Editing a nanobody against a Bacillus manliponensis helicase

The surface covered by the starting nanobody ran from a loop near the target's N-terminus, along a short strand and onto neighbouring helices, mixing hydrophobic side chains with charged ones. The target was a helicase from Bacillus manliponensis, possibly just one domain of it. All structures and effects on binding described here were computed, so they are plausible estimates rather than measurements.

Target sequence: MENDFTSYASLDLVEHFDFVTIDLQRKFFVVHIVEVKTDKILLKVFINYDEDDVRIEGDTAHYETMDIACLIESLKVTAKLCIENDLCNDEELETFLRS

Starting nanobody sequence: QVQLQESGGGLVQAGGSLRLSCAASGRTDILYAMGWFRQAPGKEREFVTAISRFSDSTNYADSVKGRFTISRDNAKNTAYLQMNSLKPEDTAVYYCAGVRLPGKNVGEADLYWGQGTQVTVSS

Predicted structure:
């Protein structure tokens, strides 16, 4: 197997996002923002899509420069994609985004 | 679909400065990071710098640290590269790159590329 023959490891920044719950019946989503180097959960984001309700748990002071408004908008659009395309888990979402 | 459009390239004397811009359009809400790669004639494309869309996390190639600065303006979906103290070896086509969510195990299929802008640094 050819590994990543062009290394993009320099794009593995501080965090990545795990869609740990995609519940299409309730239109409810849980996303973890995870620190790459430690696998620590920095934030948990809970989305009730139909109510336009987003709740965040975590120590935002440790992560003081994060653009929370931009993050929320991006996650809401991603949730909408899941609803519109019947994407039921993180793997289906990733496949859809790569297509 | 994400489209990336670079601007700001050109010819500059050694020691000079240039500022590149990369404007993203389309489904920009799925972008995790934006950055720059460059390719000089006869060389492989190499990483220059990247910035998170959501935090101030940045990464720089050693060859440009202290001379180049990346920044972003999320309201405009634009990343900027300020290049100072330019050297002839910085001559290359500079490509903007965008990285889509969820931002882990990044491979070539996860990247969007601009068409490139030429930067030429004369001695």

Numbering is sequential along each chain, without an antibody numbering scheme. Every edit was made in the binder, and each round began from the best design so far.

Round 1. The edit I30→V shortened a CDR1 side chain that rested against target L97. The binder's predicted hold was neither tighter nor looser, and the starting design stayed. Valine only grazed L97, which suggested that this hydrophobic contact had contributed little.

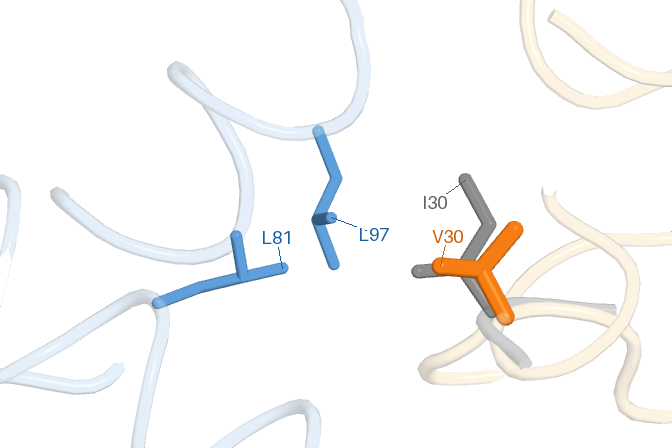
I30→V near target L81 and L97, with the old side chain in gray, the new one in orange and target residues in blue. Here and below, any dashes link polar atoms that lie close in one sampled model; a bond that most other predictions lack is treated as absent in the text.

Round 2. R27→S replaced a CDR1 arginine that brushed target L81, F96 and L97. Taken on its own, the edit appeared binding-neutral in the prediction and was not kept. Serine made no lasting contact, and the pose shifted, costing binder S52 and S55 their hydrogen bonds to target E15. Binder A50 reached target L11, perhaps compensating.

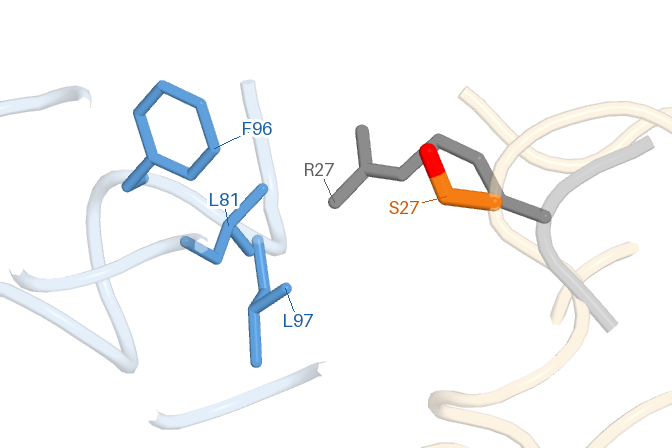
R27→S beside target L81, F96 and L97.

Round 3. D56→S + R100→K changed a CDR2 residue that skimmed target T65 and a CDR3 arginine that lay against target L97 and R98, hydrogen bonding to the L97 backbone. Predicted affinity stayed at baseline, and neither edit was retained. Neither new residue held a contact. Relief of the repulsion between binder R100 and target R98 may have offset the losses.

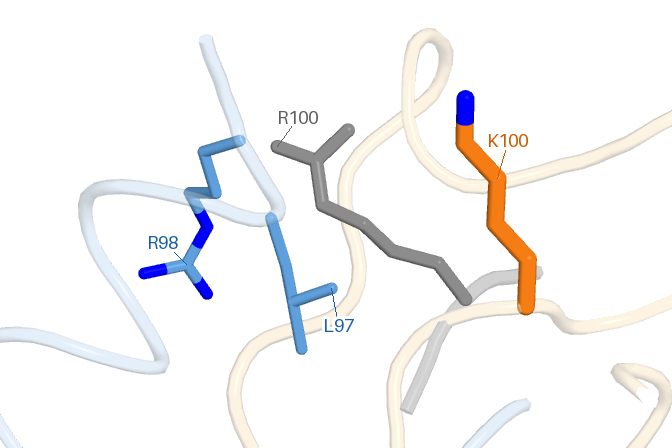
R100→K beside target L97 and R98.

Round 4. G103→L added a side chain in CDR3, where glycine had lightly touched target D12 and H16. The modelled hold was tighter, and this became the best design so far. In a shifted pose, leucine lay against target L97 and R98, while binder L101 reached target L75 and binder P102 reached target F19. The loop probably benefited from covering more nonpolar surface.

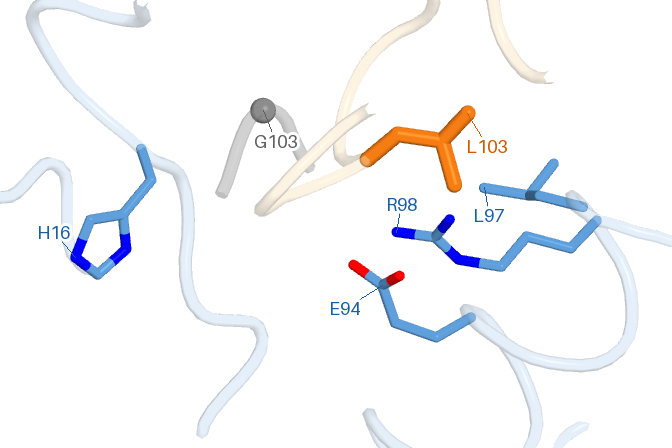
G103→L with target H16, E94, L97 and R98.

Round 5. L101→F enlarged a CDR3 residue nestled among target F17, L75 and T78. By itself, the edit was predicted to disfavor binding and was dropped. Phenylalanine contacted L97 instead, and binder R72 lost a salt bridge to target D67. The rigid ring probably did not fit the space that leucine had occupied.

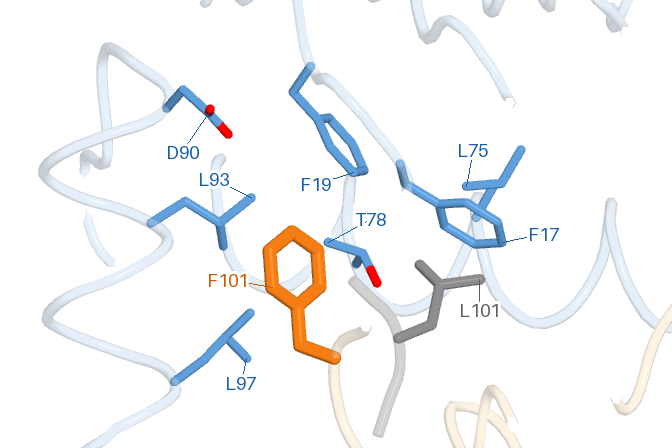
L101→F among target F17, L75, T78 and L97.

Round 6. F54→L removed a CDR2 ring that sat against target F17, C70 and L71. Relative to the best design so far, it lowered predicted affinity and was discarded. Leucine kept L71 and gained Y63 but lost F17 and C70, and neighbouring binder S55 lost its contacts. Phenylalanine's broad face seemed better suited to spanning this patch between strand and helix.

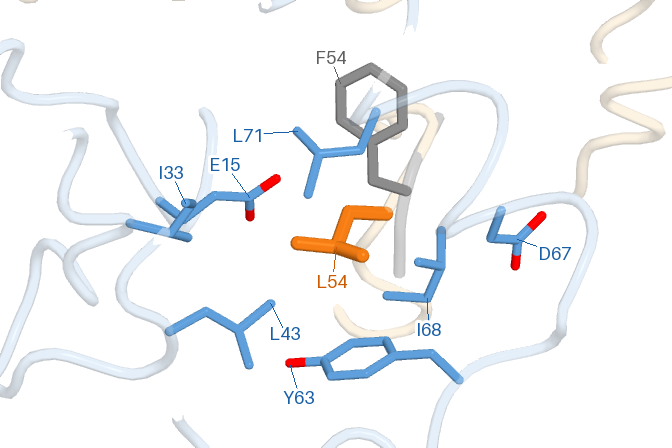
F54→L near target E15, Y63, D67 and L71.

Round 7. R53→W + N105→R altered a CDR2 residue grazing target D67 and C70 and a CDR3 residue grazing target R98. The computed hold loosened, so the pair was set aside. Neither replacement found a steady partner, the pose moved, and the serine hydrogen bonds to target E15 disappeared. Either edit could have been responsible.

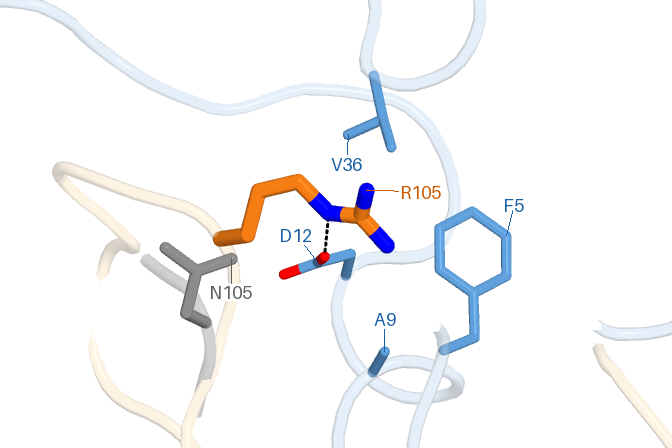
N105→R with target F5, A9, D12 and V36.

Round 8. L101→H put a polar ring in place of the leucine touching target F17, L75 and T78. This edit appeared to disfavor binding in the model and was not carried forward. Like phenylalanine, histidine left those residues for L97. That two chemically different rings behaved alike suggested a problem of shape or room.

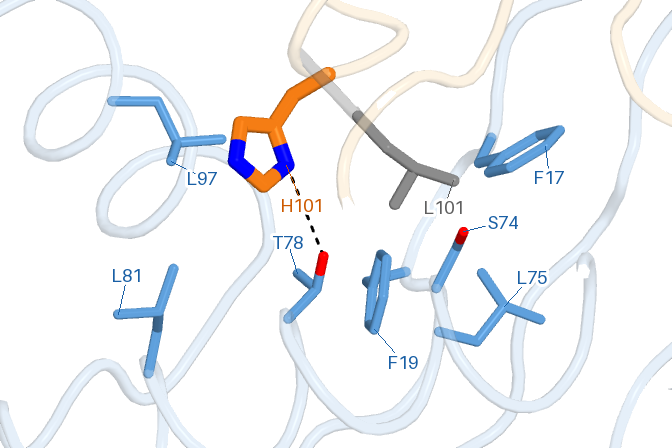
L101→H among target F17, L75, T78 and L97.

Round 9. D29→N + K104→H replaced two charged residues. In CDR1, D29 touched target V77 and hydrogen bonded through its backbone to target S74. In CDR3, K104 lay along target H16 and formed salt bridges with target D18 and D90. Predicted affinity remained at baseline, and the pair was not adopted. Asparagine preserved the S74 bond, while histidine lost both salt bridges but hydrogen bonded to target E94. The bridges therefore seemed replaceable, at least in this combination.

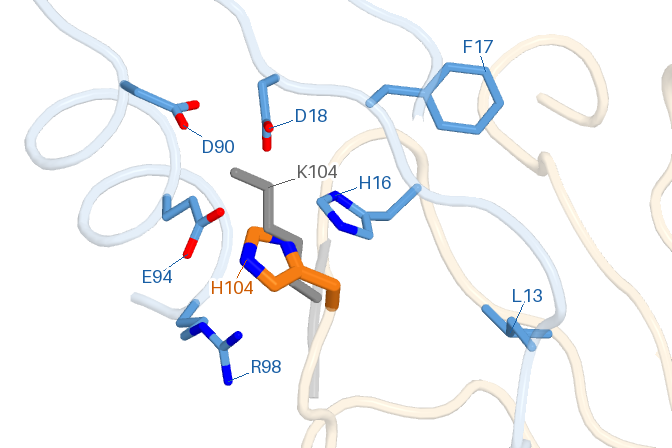
K104→H with target H16, D18, D90, E94 and R98.

Round 10. P102→L + L111→Y changed two CDR3 residues, the proline lying against target F19, L93 and L97 and the leucine against target L11. The predicted hold was far looser, and both were discarded. The pose shifted, leaving the new leucine on target F17 and the tyrosine without a stable contact. Loss of proline's rigidity or a poor fit for tyrosine could each have contributed.

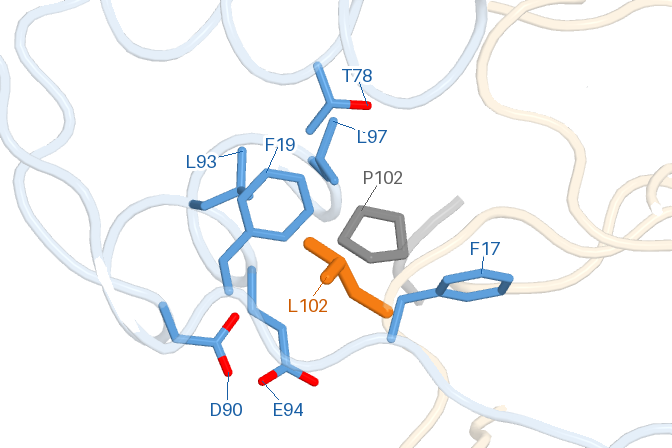
P102→L among target F17, F19, L93 and L97.

Round 11. T58→F + L103→N replaced a CDR2 threonine that brushed target V14 and the leucine covering target L97 and R98. Together they were predicted to disfavor binding and were dropped. Phenylalanine found no partner. In an altered pose, asparagine turned to target H16 and hydrogen bonded to the backbone of target E15 and F17. Those bonds may have been a poor trade for hydrophobic burial, although the two edits could not be separated.

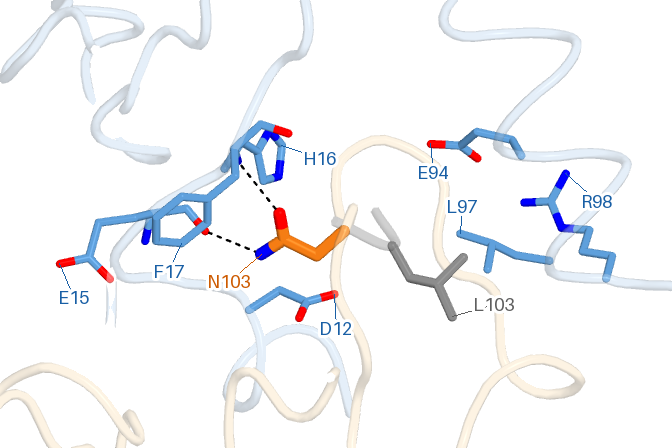
L103→N with target E15, H16, F17, L97 and R98.

Round 12. I30→V + R53→W revisited two lightly engaged positions, I30 now near target S74 and V77, and R53 near target D67 and C70. Predicted affinity fell far below that of the best design so far, which stayed. Valine made only glancing contacts and tryptophan no steady ones, while a pose shift took binder F54 off target F17. Tryptophan was the likelier cause, since I30→V alone had looked neutral in the starting design.

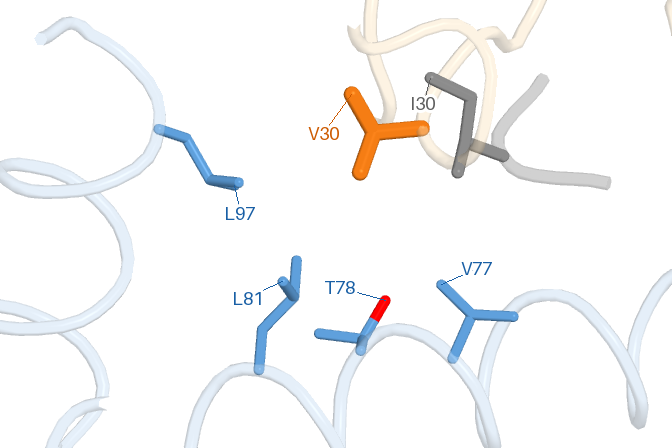
I30→V near target V77, T78, L81 and L97.

Round 13. I30→R + F54→Y put a charge where isoleucine skimmed target S74 and V77, and a hydroxyl on the ring contacting target F17, C70 and L71. The modelled hold was much looser, and the pair was rejected. Arginine merely grazed target L97. Tyrosine kept the ring's partners, added target Y63 and hydrogen bonded to S74. Despite a few losses nearby, the contacts did not explain so large a drop.

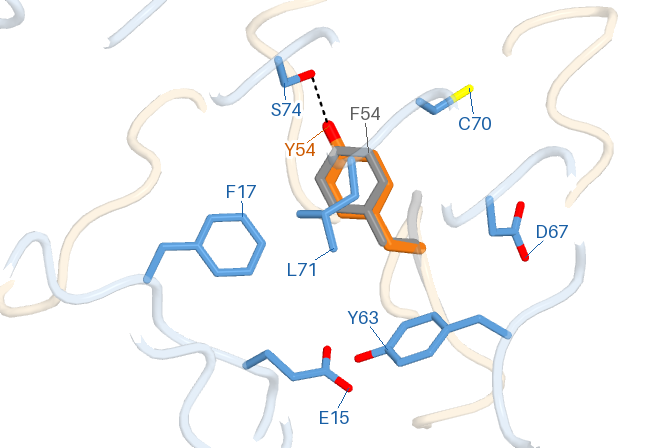
F54→Y with target F17, Y63, C70, L71 and S74.

Round 14. A50→N + K104→L changed a CDR2 alanine resting on target L11 and the lysine paired with target D18 and D90. The combination was predicted to disfavor binding strongly and was not kept. Asparagine still touched L11, but the pose shifted and binder F47 lost that residue. Leucine lay against D90 with no means of forming a salt bridge. Each edit plausibly mismatched its surroundings, one polar against a leucine and the other nonpolar against an acid.

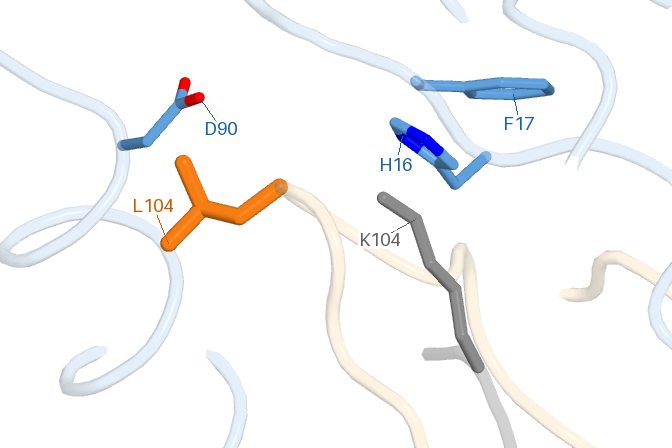
K104→L near target H16, F17 and D90, with the old binder laid onto the new pose.

Round 15. N59→Y enlarged a CDR2 residue that touched target D12. Against the best design so far, computed affinity was lower, and asparagine stayed. Tyrosine reached target L13 and V14, but binder A50 lost target L11 and binder S55 lost its bond to target E15. The ring may have gained its contacts by displacing its neighbours.

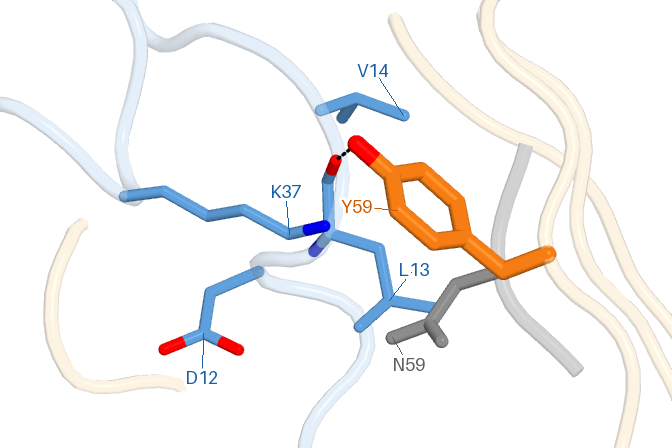
N59→Y beside target D12, L13 and V14.

Round 16. R53→Y + K104→Y replaced the arginine near target D67 and C70 and the lysine bridging target D18 and D90. The predicted hold was far looser, and neither edit was kept. The model could not place this binder reliably, so no new contacts could be read. Removing two positive charges near acidic residues was one possible cause.

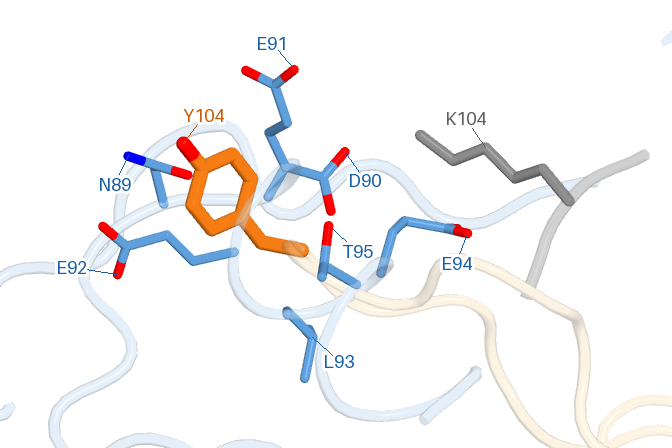
K104→Y near target D90, L93 and E94, with the variant laid onto the earlier design's pose.

Round 17. I30→V + S55→F changed the isoleucine skimming target S74 and V77 and a CDR2 serine that hydrogen bonded to target E15 and touched target Y63. The pair was predicted to favor binding strongly and became the best design so far. Phenylalanine settled among target E15, F17, I33, L43, Y63 and M66, while valine only brushed V77. Because I30→V had earlier looked neutral alone, filling this largely hydrophobic pocket was the probable source of the gain, outweighing the lost serine bonds to E15.

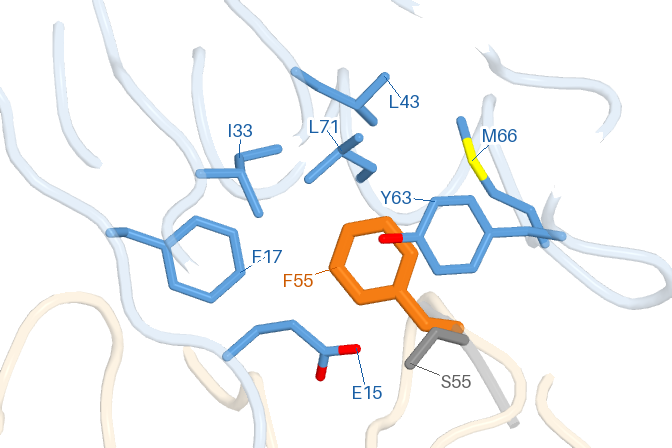
S55→F among target E15, F17, I33, L43, Y63 and M66.

Round 18. L101→G + V106→P altered two CDR3 residues, a leucine then touching target F17, F19, L75 and T78, and a valine in faint contact with target S10, L11 and R98. Predicted affinity rose above that of the best design so far, and both edits were kept. Glycine only grazed target L97, while binder Y32 gained contacts with target S74 and L75. Proline lay against target L13, with a backbone hydrogen bond to L11. Glycine may have made room for Y32 and proline may have steadied the loop, but neither was tested alone.

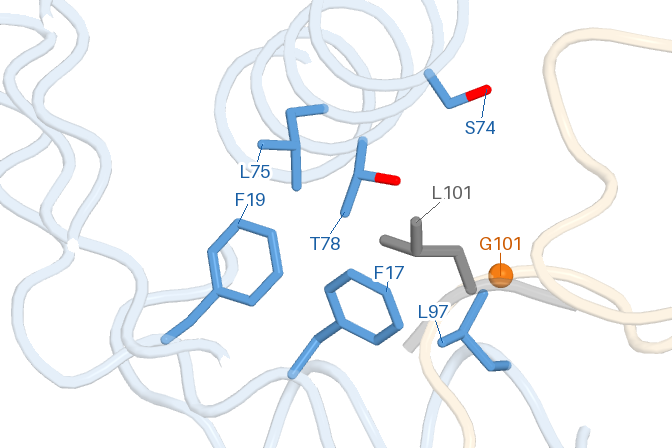
L101→G among target F17, F19, L75 and T78.

The best design overall came from round 18 and carried I30→V + S55→F + L101→G + G103→L + V106→P. It was predicted to bind far better than the starting nanobody, with a confidently modelled interface.

Final sequence: QVQLQESGGGLVQAGGSLRLSCAASGRTDVLYAMGWFRQAPGKEREFVTAISRFFDSTNYADSVKGRFTISRDNAKNTAYLQMNSLKPEDTAVYYCAGVRGPLKNPGEADLYWGQGTQVTVSS

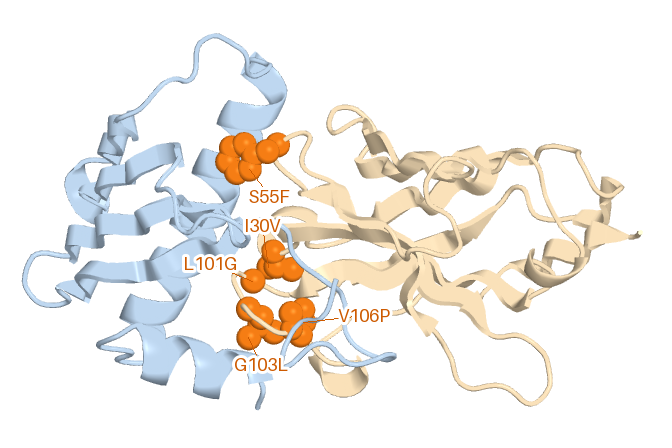
The final complex, with the target in pale blue, the binder in pale orange and the side chains that differ from the start as orange spheres.

Overall, the predictions favored hydrophobic coverage around target F17. In CDR2, that meant phenylalanine at binder position 54 against target C70 and L71, and another at 55 reaching target I33, L43 and Y63. Binder Y32 and P102 also met F17, and leucine at 103 covered target L97 and R98. In the best design, binder F37, F47, A50, V99 and L111 gathered around target L11, and glycine at 101 came paired with proline at 106.

Polar contacts complemented this packing: binder K104 with target D18 and D90, binder R72 and N74 with target D67, and binder D110 with target R98. Histidine at 104 was tolerated alongside D29→N, and the serine bonds to target E15 appeared expendable once position 55 filled its pocket.

The predictions argued against rings at binder position 101, leucine at 54 and tyrosine at 59. They also disfavored every design with an aromatic residue at 53, leucine at 102, asparagine at 103, or leucine or tyrosine at 104, although each of those was seen only alongside another edit.